# Nanobody design against an archaeal DNA lyase

Target, a DNA lyase from Archaea: MSVDSLRCSEVVDTIKRRLREFERLGKYGKTTFDFRPFLDLKIKATIETELAFCISTANSSALSGLKFQKYLEDLSLNELSVGELERLLRKARVRFASRKAEYIKVAIDKFEIVERALKLDDFGARRELLKLKGLGMKESSHFLRNIGRKNLAIVDRHVLRWLDRRGYNFRLPRDYTKAEDVLRRIAKEKSLTLSELDLMIWFEMTRKISK

Starting nanobody, numbered sequentially along the chain: EVQLVESGGGLVQPGGSLRLSCAASGRTSSLDTMAWFRQAPGQEREFVAGIILDAPITLYADSVRGRFTNSRDNSKNTLYLQMNSLRAEDTAVYYCAAVDPEEFYSFKDEEEYNYWGQGTLVTVSS

Computed backbone of the complex, before any changes:
Amino acid sequence: MSVDSLRCSEVVDTIKRRLREFERLGKYGKTTFDFRPFLDLKIKATIETELAFCISTANSSALSGLKFQKYLEDLSLNELSVGELERLLRKARVRFASRKAEYIKVAIDKFEIVERALKLDDFGARRELLKLKGLGMKESSHFLRNIGRKNLAIVDRHVLRWLDRRGYNFRLPRDYTKAEDVLRRIAKEKSLTLSELDLMIWFEMTRKISK
Amino acid sequence: EVQLVESGGGLVQPGGSLRLSCAASGRTSSLDTMAWFRQAPGQEREFVAGIILDAPITLYADSVRGRFTNSRDNSKNTLYLQMNSLRAEDTAVYYCAAVDPEEFYSFKDEEEYNYWGQGTLVTVSS
């Protein structure tokens, strides 16, 4: 399959912009995500609000997570109570808002775990983040990719369906690393990073480039 | 069809206090956020304070945090701005604003706000 069948100038430019936005977040601790042309939306993010976004996406839509993060843009996340977080999550239509508000508050209160993780390589960083409730393999990999890490797969329902079409029938969470290894081989064959492959799979499956 | 009417402006000495009111009428049940903006002579309009109505969460510009308090009555139809420890740089026309939003919006960006009052002048002068 040619990678060129999935590209037009606008899609390629958008993927390149998103990757630069991820790297800026990791390097400078802040970025602006520009979701045009697929959504008329920009979001100013910090490492803290990106962590909150990734927690919010568990078993919930990416769109609800983006709405929640947009609210955080103008607020001081570390000053919000659990009750205030829960109400913002519900306003954004994020599923399981009560539990996620607790997870986000704890993750922000214990942010030294994140700071330690950021000093480690990709696999070590993911292992450290698993100590936080609300961050499983997918959420941890998602967060690390969104701050510029390149060697982790984000195995969600779209990626699983993409793999299934190619004869791979994985079940999560048991098969996460098996699915990731397959994706790493595919990325290598295509001369892509895992982060690049993920954005291309997501576009193929949804016709959108998100984060 | 929301109308906003500000009141409570006036002349006050530095260190003094004023309380601004914004009465909202019409189809107010759809409003998501109400806010105060101000415009000093020769300056761009700037965000002062806001309240996300259904949360509720109150937010402030850094320049007024600790001095100004945003609140509203039980009916949710009147927004108040209690301004304490006033300074000369607080001199401005103060506007009440409200938004019935698109799906995504920024609370502090004046371009997001659908409804505006006519403004009330606050002068802080020694």

All structures and outcomes here were computed, so every statement about binding is a prediction rather than a measurement.

## Round 1

Isoleucine in place of the nanobody's Phe107, in CDR3, was favored by the calculation. Both side chains packed against target Asp74, and both backbones hydrogen-bonded to it, but only phenylalanine reached target Tyr71. The smaller residue may have let the loops resettle: binder Asp32 and Ile52 now engaged Tyr71, and Leu53 bonded through its backbone to target Lys91. Binder Asp54 lost its salt bridge to Lys91, and Lys108 its backbone bond to Asp74. This design became the current lead.

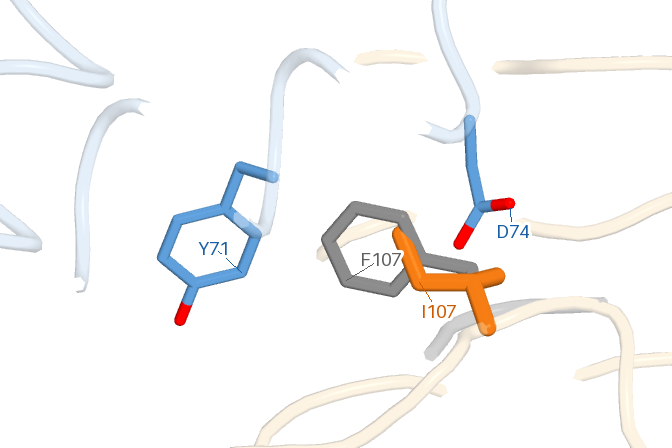
Isoleucine in place of Phe107 near Tyr71 and Asp74, with the old side chain gray, the new one orange and target residues blue. The close-ups each come from a single predicted structure, whose polar contacts are dashed; the description keeps to bonds found in a majority of the models.

## Round 2

Isoleucine in place of Ala55 (CDR2), with leucine in place of Glu110 (CDR3), was strongly disfavored. Ala55 had made a backbone hydrogen bond to target Arg87, while Glu110 had no lasting contact. The variant could not be placed reliably, leaving the cause unresolved.

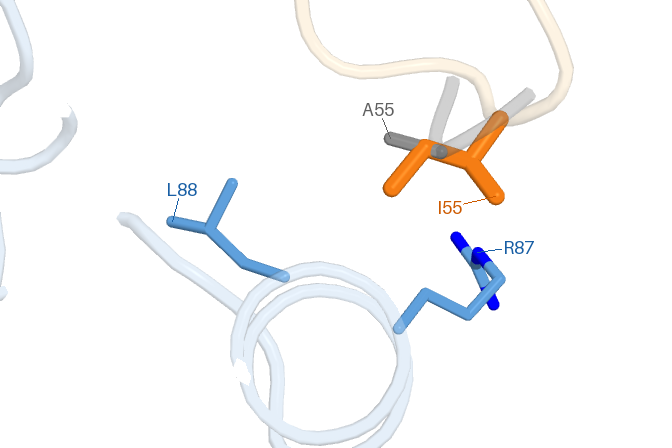
Isoleucine in place of Ala55, overlaid on the earlier pose near target Arg87 and Leu88.

## Round 3

With glutamate in place of Tyr105 in CDR3, the modelled interface deteriorated sharply, and no dependable binding arrangement emerged. Tyr105 had rested against target Tyr71, and a carboxylate was probably a poor substitute for that ring.

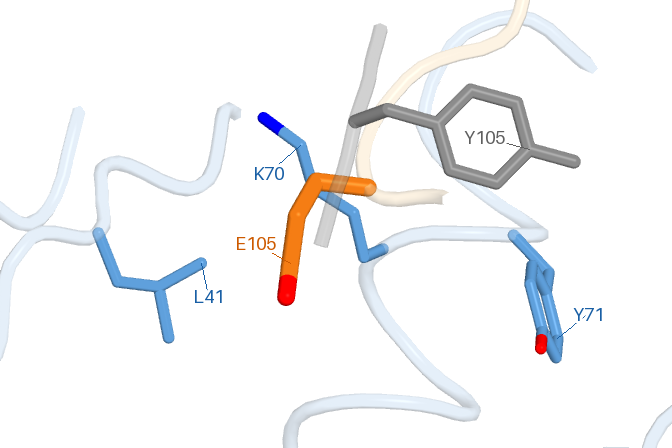
Glutamate in place of Tyr105, with target Leu41, Lys70 and Tyr71.

## Round 4

Glutamate in place of Ala55 and arginine in place of Ile57 were together computed to be highly unfavorable. Ile57, in CDR2, had lain against target Leu75, Leu80, Glu84 and Leu88. Burying charge in this largely hydrophobic patch could be costly, but the variant's position was too uncertain to tell.

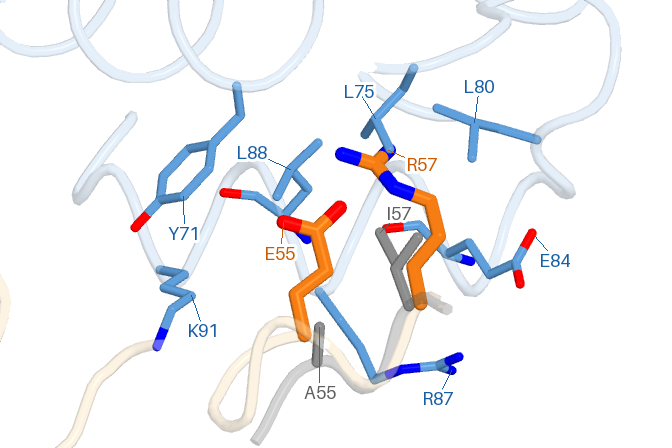
Glutamate and arginine in place of Ala55 and Ile57, overlaid on the earlier pose near target Leu75, Glu84, Arg87 and Leu88.

## Round 5

Isoleucine in place of Ala55, this time alone, was expected to reduce affinity greatly. No credible complex emerged. In the loop as it then stood, a branched side chain may have been hard to accommodate beside the backbone bond to target Arg87.

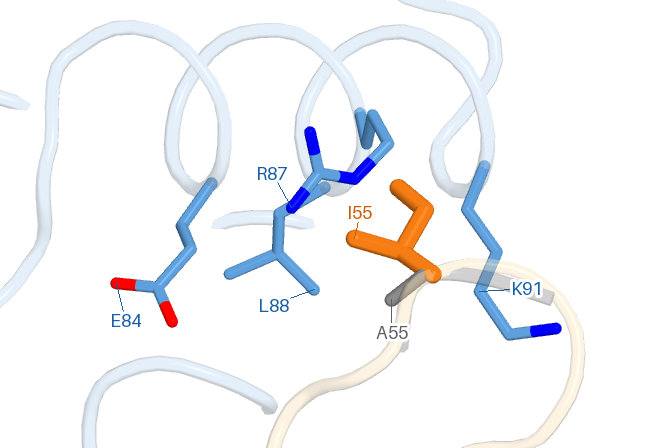
Isoleucine in place of Ala55, overlaid on the earlier pose near target Glu84, Arg87, Leu88 and Lys91.

## Round 6

The calculation strongly disfavored proline in place of Ala55, and the docking became unreliable. Proline lacks an amide hydrogen and restricts the backbone. Directly before binder Pro56, it may have distorted the segment that bonded to target Arg87.

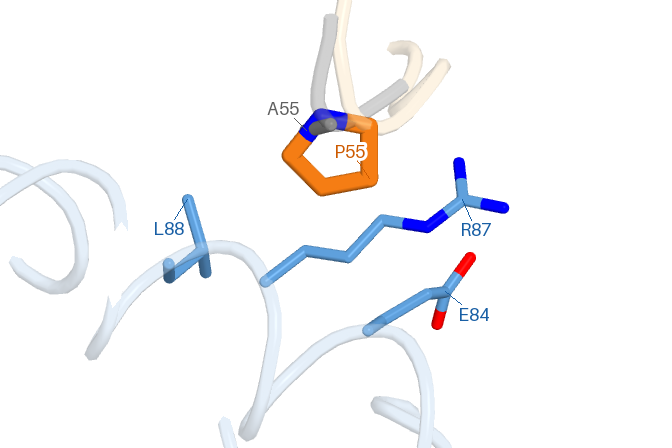
Proline in place of Ala55, with target Glu84, Arg87 and Leu88.

## Round 7

Isoleucine in place of Phe104 and tyrosine in place of Lys108, both in CDR3, made the modelled interface deteriorate severely. Phe104 had nestled among target Leu41, Leu63, Leu66, Lys67 and Lys70, whereas Lys108 only grazed Asp74. Losing the broad ring was a plausible cause, though untested alone and unsupported by any trustworthy structure.

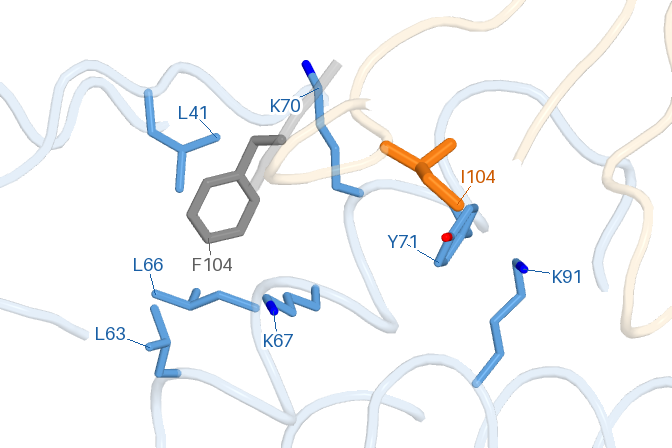
Isoleucine in place of Phe104, overlaid on the earlier pose near target Leu41, Leu63, Leu66, Lys67 and Lys70.

## Round 8

Methionine in place of Glu103 (CDR3), with leucine in place of Glu110, was computed to be favorable. Glu103 had only brushed target Leu63 and Lys67, while methionine settled against Leu63, a natural hydrophobic partner. Position 110 made no sustained contact either way. The edits' contributions could not be separated, and both entered the current lead.

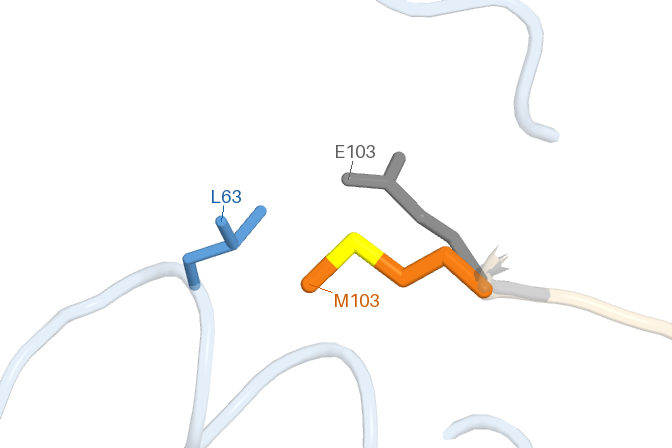
Methionine in place of Glu103, with target Leu63.

## Round 9

Valine in place of Ala55 was disfavored by the calculation. The backbone bond to target Arg87 survived, so the contacts offered no clear explanation, and the current lead kept alanine.

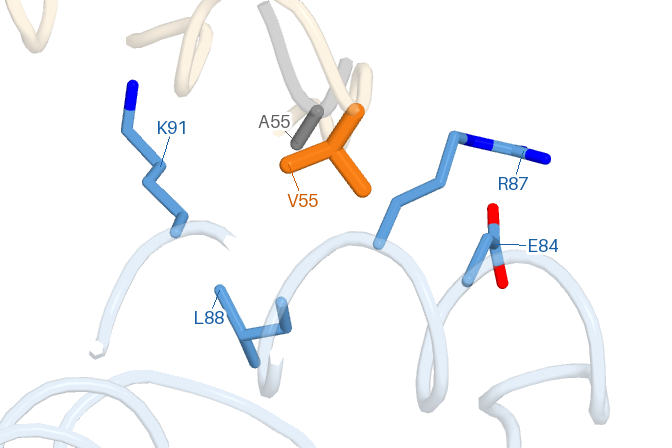
Valine in place of Ala55, with target Glu84, Arg87, Leu88 and Lys91.

## Round 10

The modelled interface improved with threonine in place of Leu59 (CDR2) and aspartate in place of Glu112 (CDR3). Leu59 had packed on target Asp74 and Leu75. Threonine, which offers both a methyl and a hydroxyl, kept the Leu75 contact and hydrogen-bonded to the backbone of Asp74. That may explain the gain, since position 112 had no steady target partner, but neither edit was tested alone. Both were carried forward.

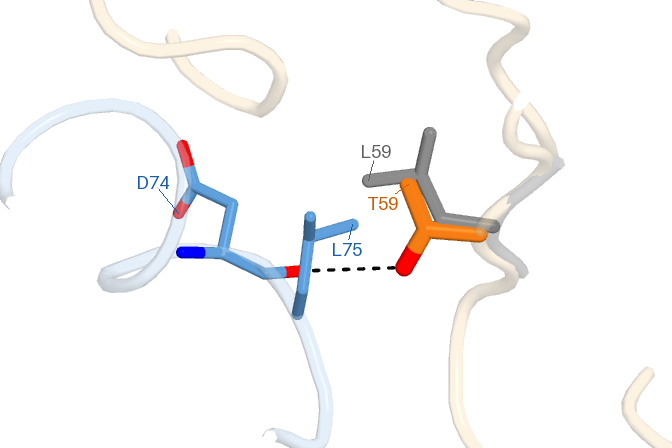
Threonine in place of Leu59, with target Asp74 and Leu75.

## Round 11

Serine in place of Tyr105 was expected to reduce affinity. It gave up the packing on target Tyr71 and merely skimmed Lys70, while binder Ser106 switched a hydrogen bond from Lys70 to Asp74. New packing by binder Asp32 on Tyr71 and Ile52 on target Leu88 apparently could not make up for the missing ring.

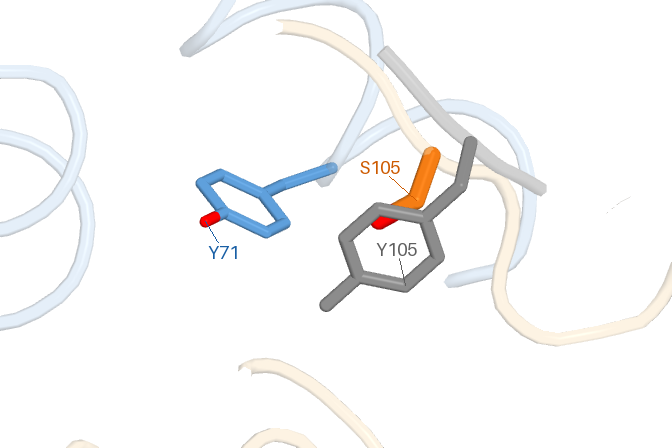
Serine in place of Tyr105, with target Tyr71.

## Round 12

Valine in place of Thr33 (CDR1), with isoleucine in place of Ala55, was computed to be very unfavorable. Position 33 had no regular target contact before or after. Ile55 kept the backbone bond and packed on target Arg87 and Leu88, and binder Asp54 regained its salt bridge to Lys91. However, binder Asp32 and Ile52 lost target Tyr71, and Leu53 lost its bond to Lys91, suggesting that local gains had disturbed the wider fit.

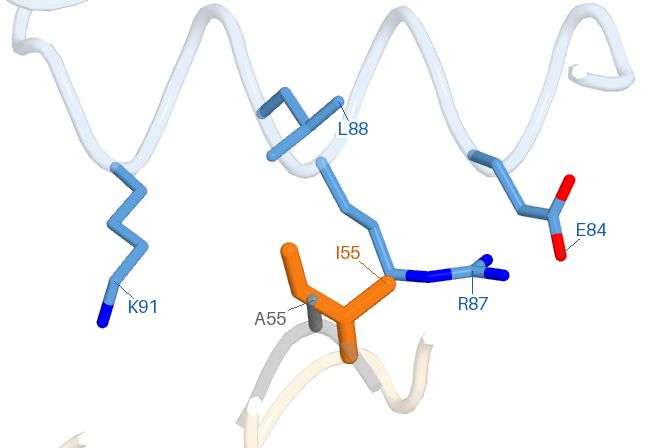
Isoleucine in place of Ala55, with target Glu84, Arg87, Leu88 and Lys91.

## Round 13

Isoleucine in place of Ala55, glycine in place of Pro56 and asparagine in place of Met103 were together expected to enhance affinity. Ile55 retained the backbone bond and packed on target Arg87, Leu88 and Lys91, while binder Asp54 packed and formed a salt bridge with Lys91.

Neither Gly56 nor Asn103 held a steady contact, so proline's light touch on target Glu84 and Arg87 and methionine's packing on Leu63 disappeared. Binder Leu53 also lost Lys91, and Ile57 lost Leu88. Glycine's flexibility may have let the loop accommodate isoleucine, though no variant isolated that effect. All three edits joined the current lead.

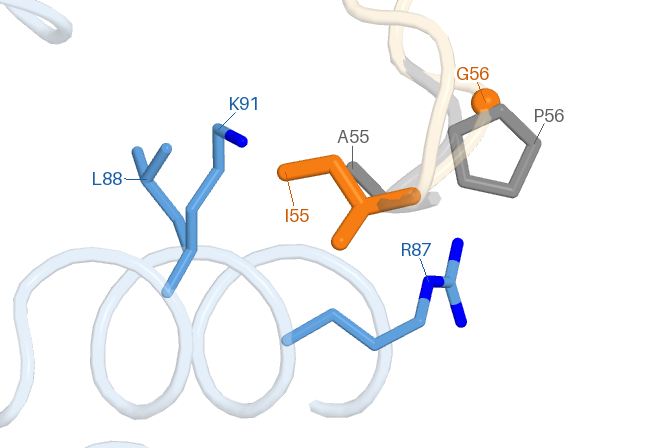
Isoleucine and glycine in place of Ala55 and Pro56, with target Arg87, Leu88 and Lys91.

## Round 14

Aspartate in place of Ser106 and tyrosine in place of Ile107 were heavily disfavored, and the binding geometry became uncertain. Ser106 had hydrogen-bonded to target Lys70 and Glu73, and Ile107 had engaged Asp74. Charge repulsion near these target acids, or the return of a bulky ring at 107, could have been responsible.

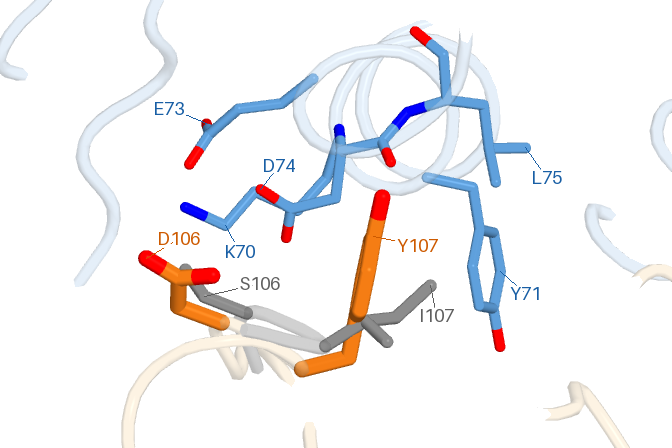
Aspartate and tyrosine in place of Ser106 and Ile107, overlaid on the earlier pose near target Lys70, Tyr71, Glu73 and Asp74.

## Round 15

With histidine in place of Phe104, aspartate in place of Tyr105 and threonine in place of Lys108, the modelled interface deteriorated greatly. The edits made two packing residues more polar and replaced a lysine that by now packed and bonded with target Asp74. Without a reliable complex, their effects could not be apportioned.

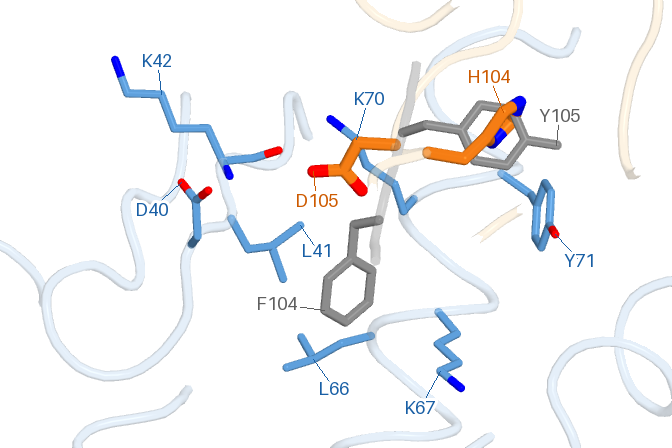
Histidine and aspartate in place of Phe104 and Tyr105, overlaid on the earlier pose near target Leu41, Lys67, Lys70 and Tyr71.

## Round 16

Tyrosine in place of Ile52 (CDR2), with arginine in place of Tyr105, was expected to reduce affinity substantially. Tyr52 preserved the packing on target Tyr71 and Lys91, but Arg105 scarcely reached Lys70 and Tyr71. Binder Asp32 lost its bond to Tyr71, Ser106 traded target Lys70 for Asp74, and Ile57 regained Leu88. Weaker packing around Tyr71 was a possible cause.

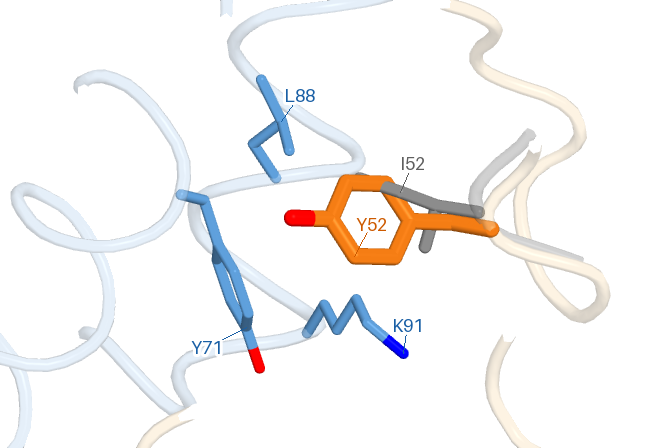
Tyrosine in place of Ile52, with target Tyr71, Leu88 and Lys91.

## Round 17

Tryptophan in place of Tyr105 was computed to be strongly unfavorable. It still packed on target Tyr71, but binder Asp32 and Ile52 both lost that residue, although Ile57 regained target Leu88. The larger ring may have disrupted an arrangement that tyrosine fitted closely.

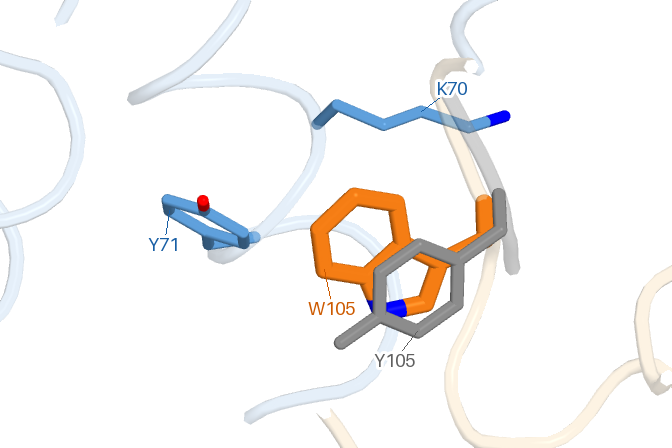
Tryptophan in place of Tyr105, with target Lys70 and Tyr71.

## What this target wants

The best design came from round 13 and was strongly favored over the start, with a confidently predicted interface. It carried Ile55, Gly56, Thr59, Asn103, Ile107, Leu110 and Asp112.

Final nanobody: EVQLVESGGGLVQPGGSLRLSCAASGRTSSLDTMAWFRQAPGQEREFVAGIILDIGITTYADSVRGRFTNSRDNSKNTLYLQMNSLRAEDTAVYYCAAVDPENFYSIKDLEDYNYWGQGTLVTVSS

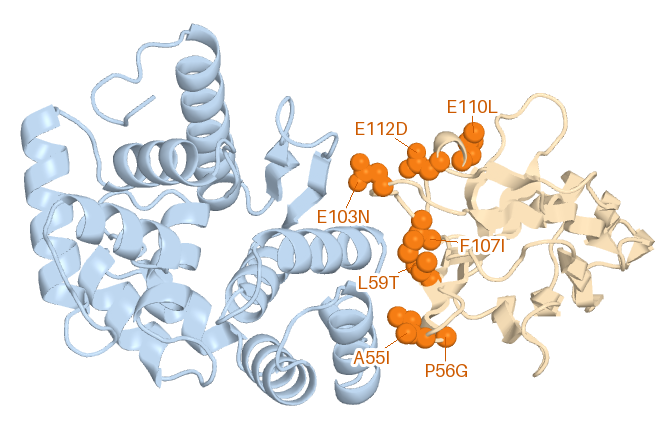
The final complex, with the target pale blue, the binder pale orange and side chains that differ from the start as orange spheres.

The predictions favored a binder that surrounded target Tyr71 with Tyr105, Ile52 and a hydrogen bond from Asp32. In CDR3, they favored keeping phenylalanine at 104 against target Leu41, Leu63, Lys67 and Lys70, and a small hydroxyl at 106 for Lys70 and Glu73. Isoleucine suited 107, whose backbone joined that of Lys108 in holding target Asp74.

In CDR2, the favored design placed hydrophobic Ile57 and partly polar Thr59 against target Leu75. Isoleucine at 55 covered target Arg87, Leu88 and Lys91, but was favored only alongside Gly56 and Asn103. Binder Asp32 and Asp54 paired with target Lys91, and framework Arg65 with target Glu79.

The calculations argued against every replacement tried for Tyr105, and against enlarging residue 55 while Pro56 remained. Less directly, since the edits came in combinations, they discouraged replacing Phe104, adding charge at 57 or 106, and losing the contacts around target Tyr71.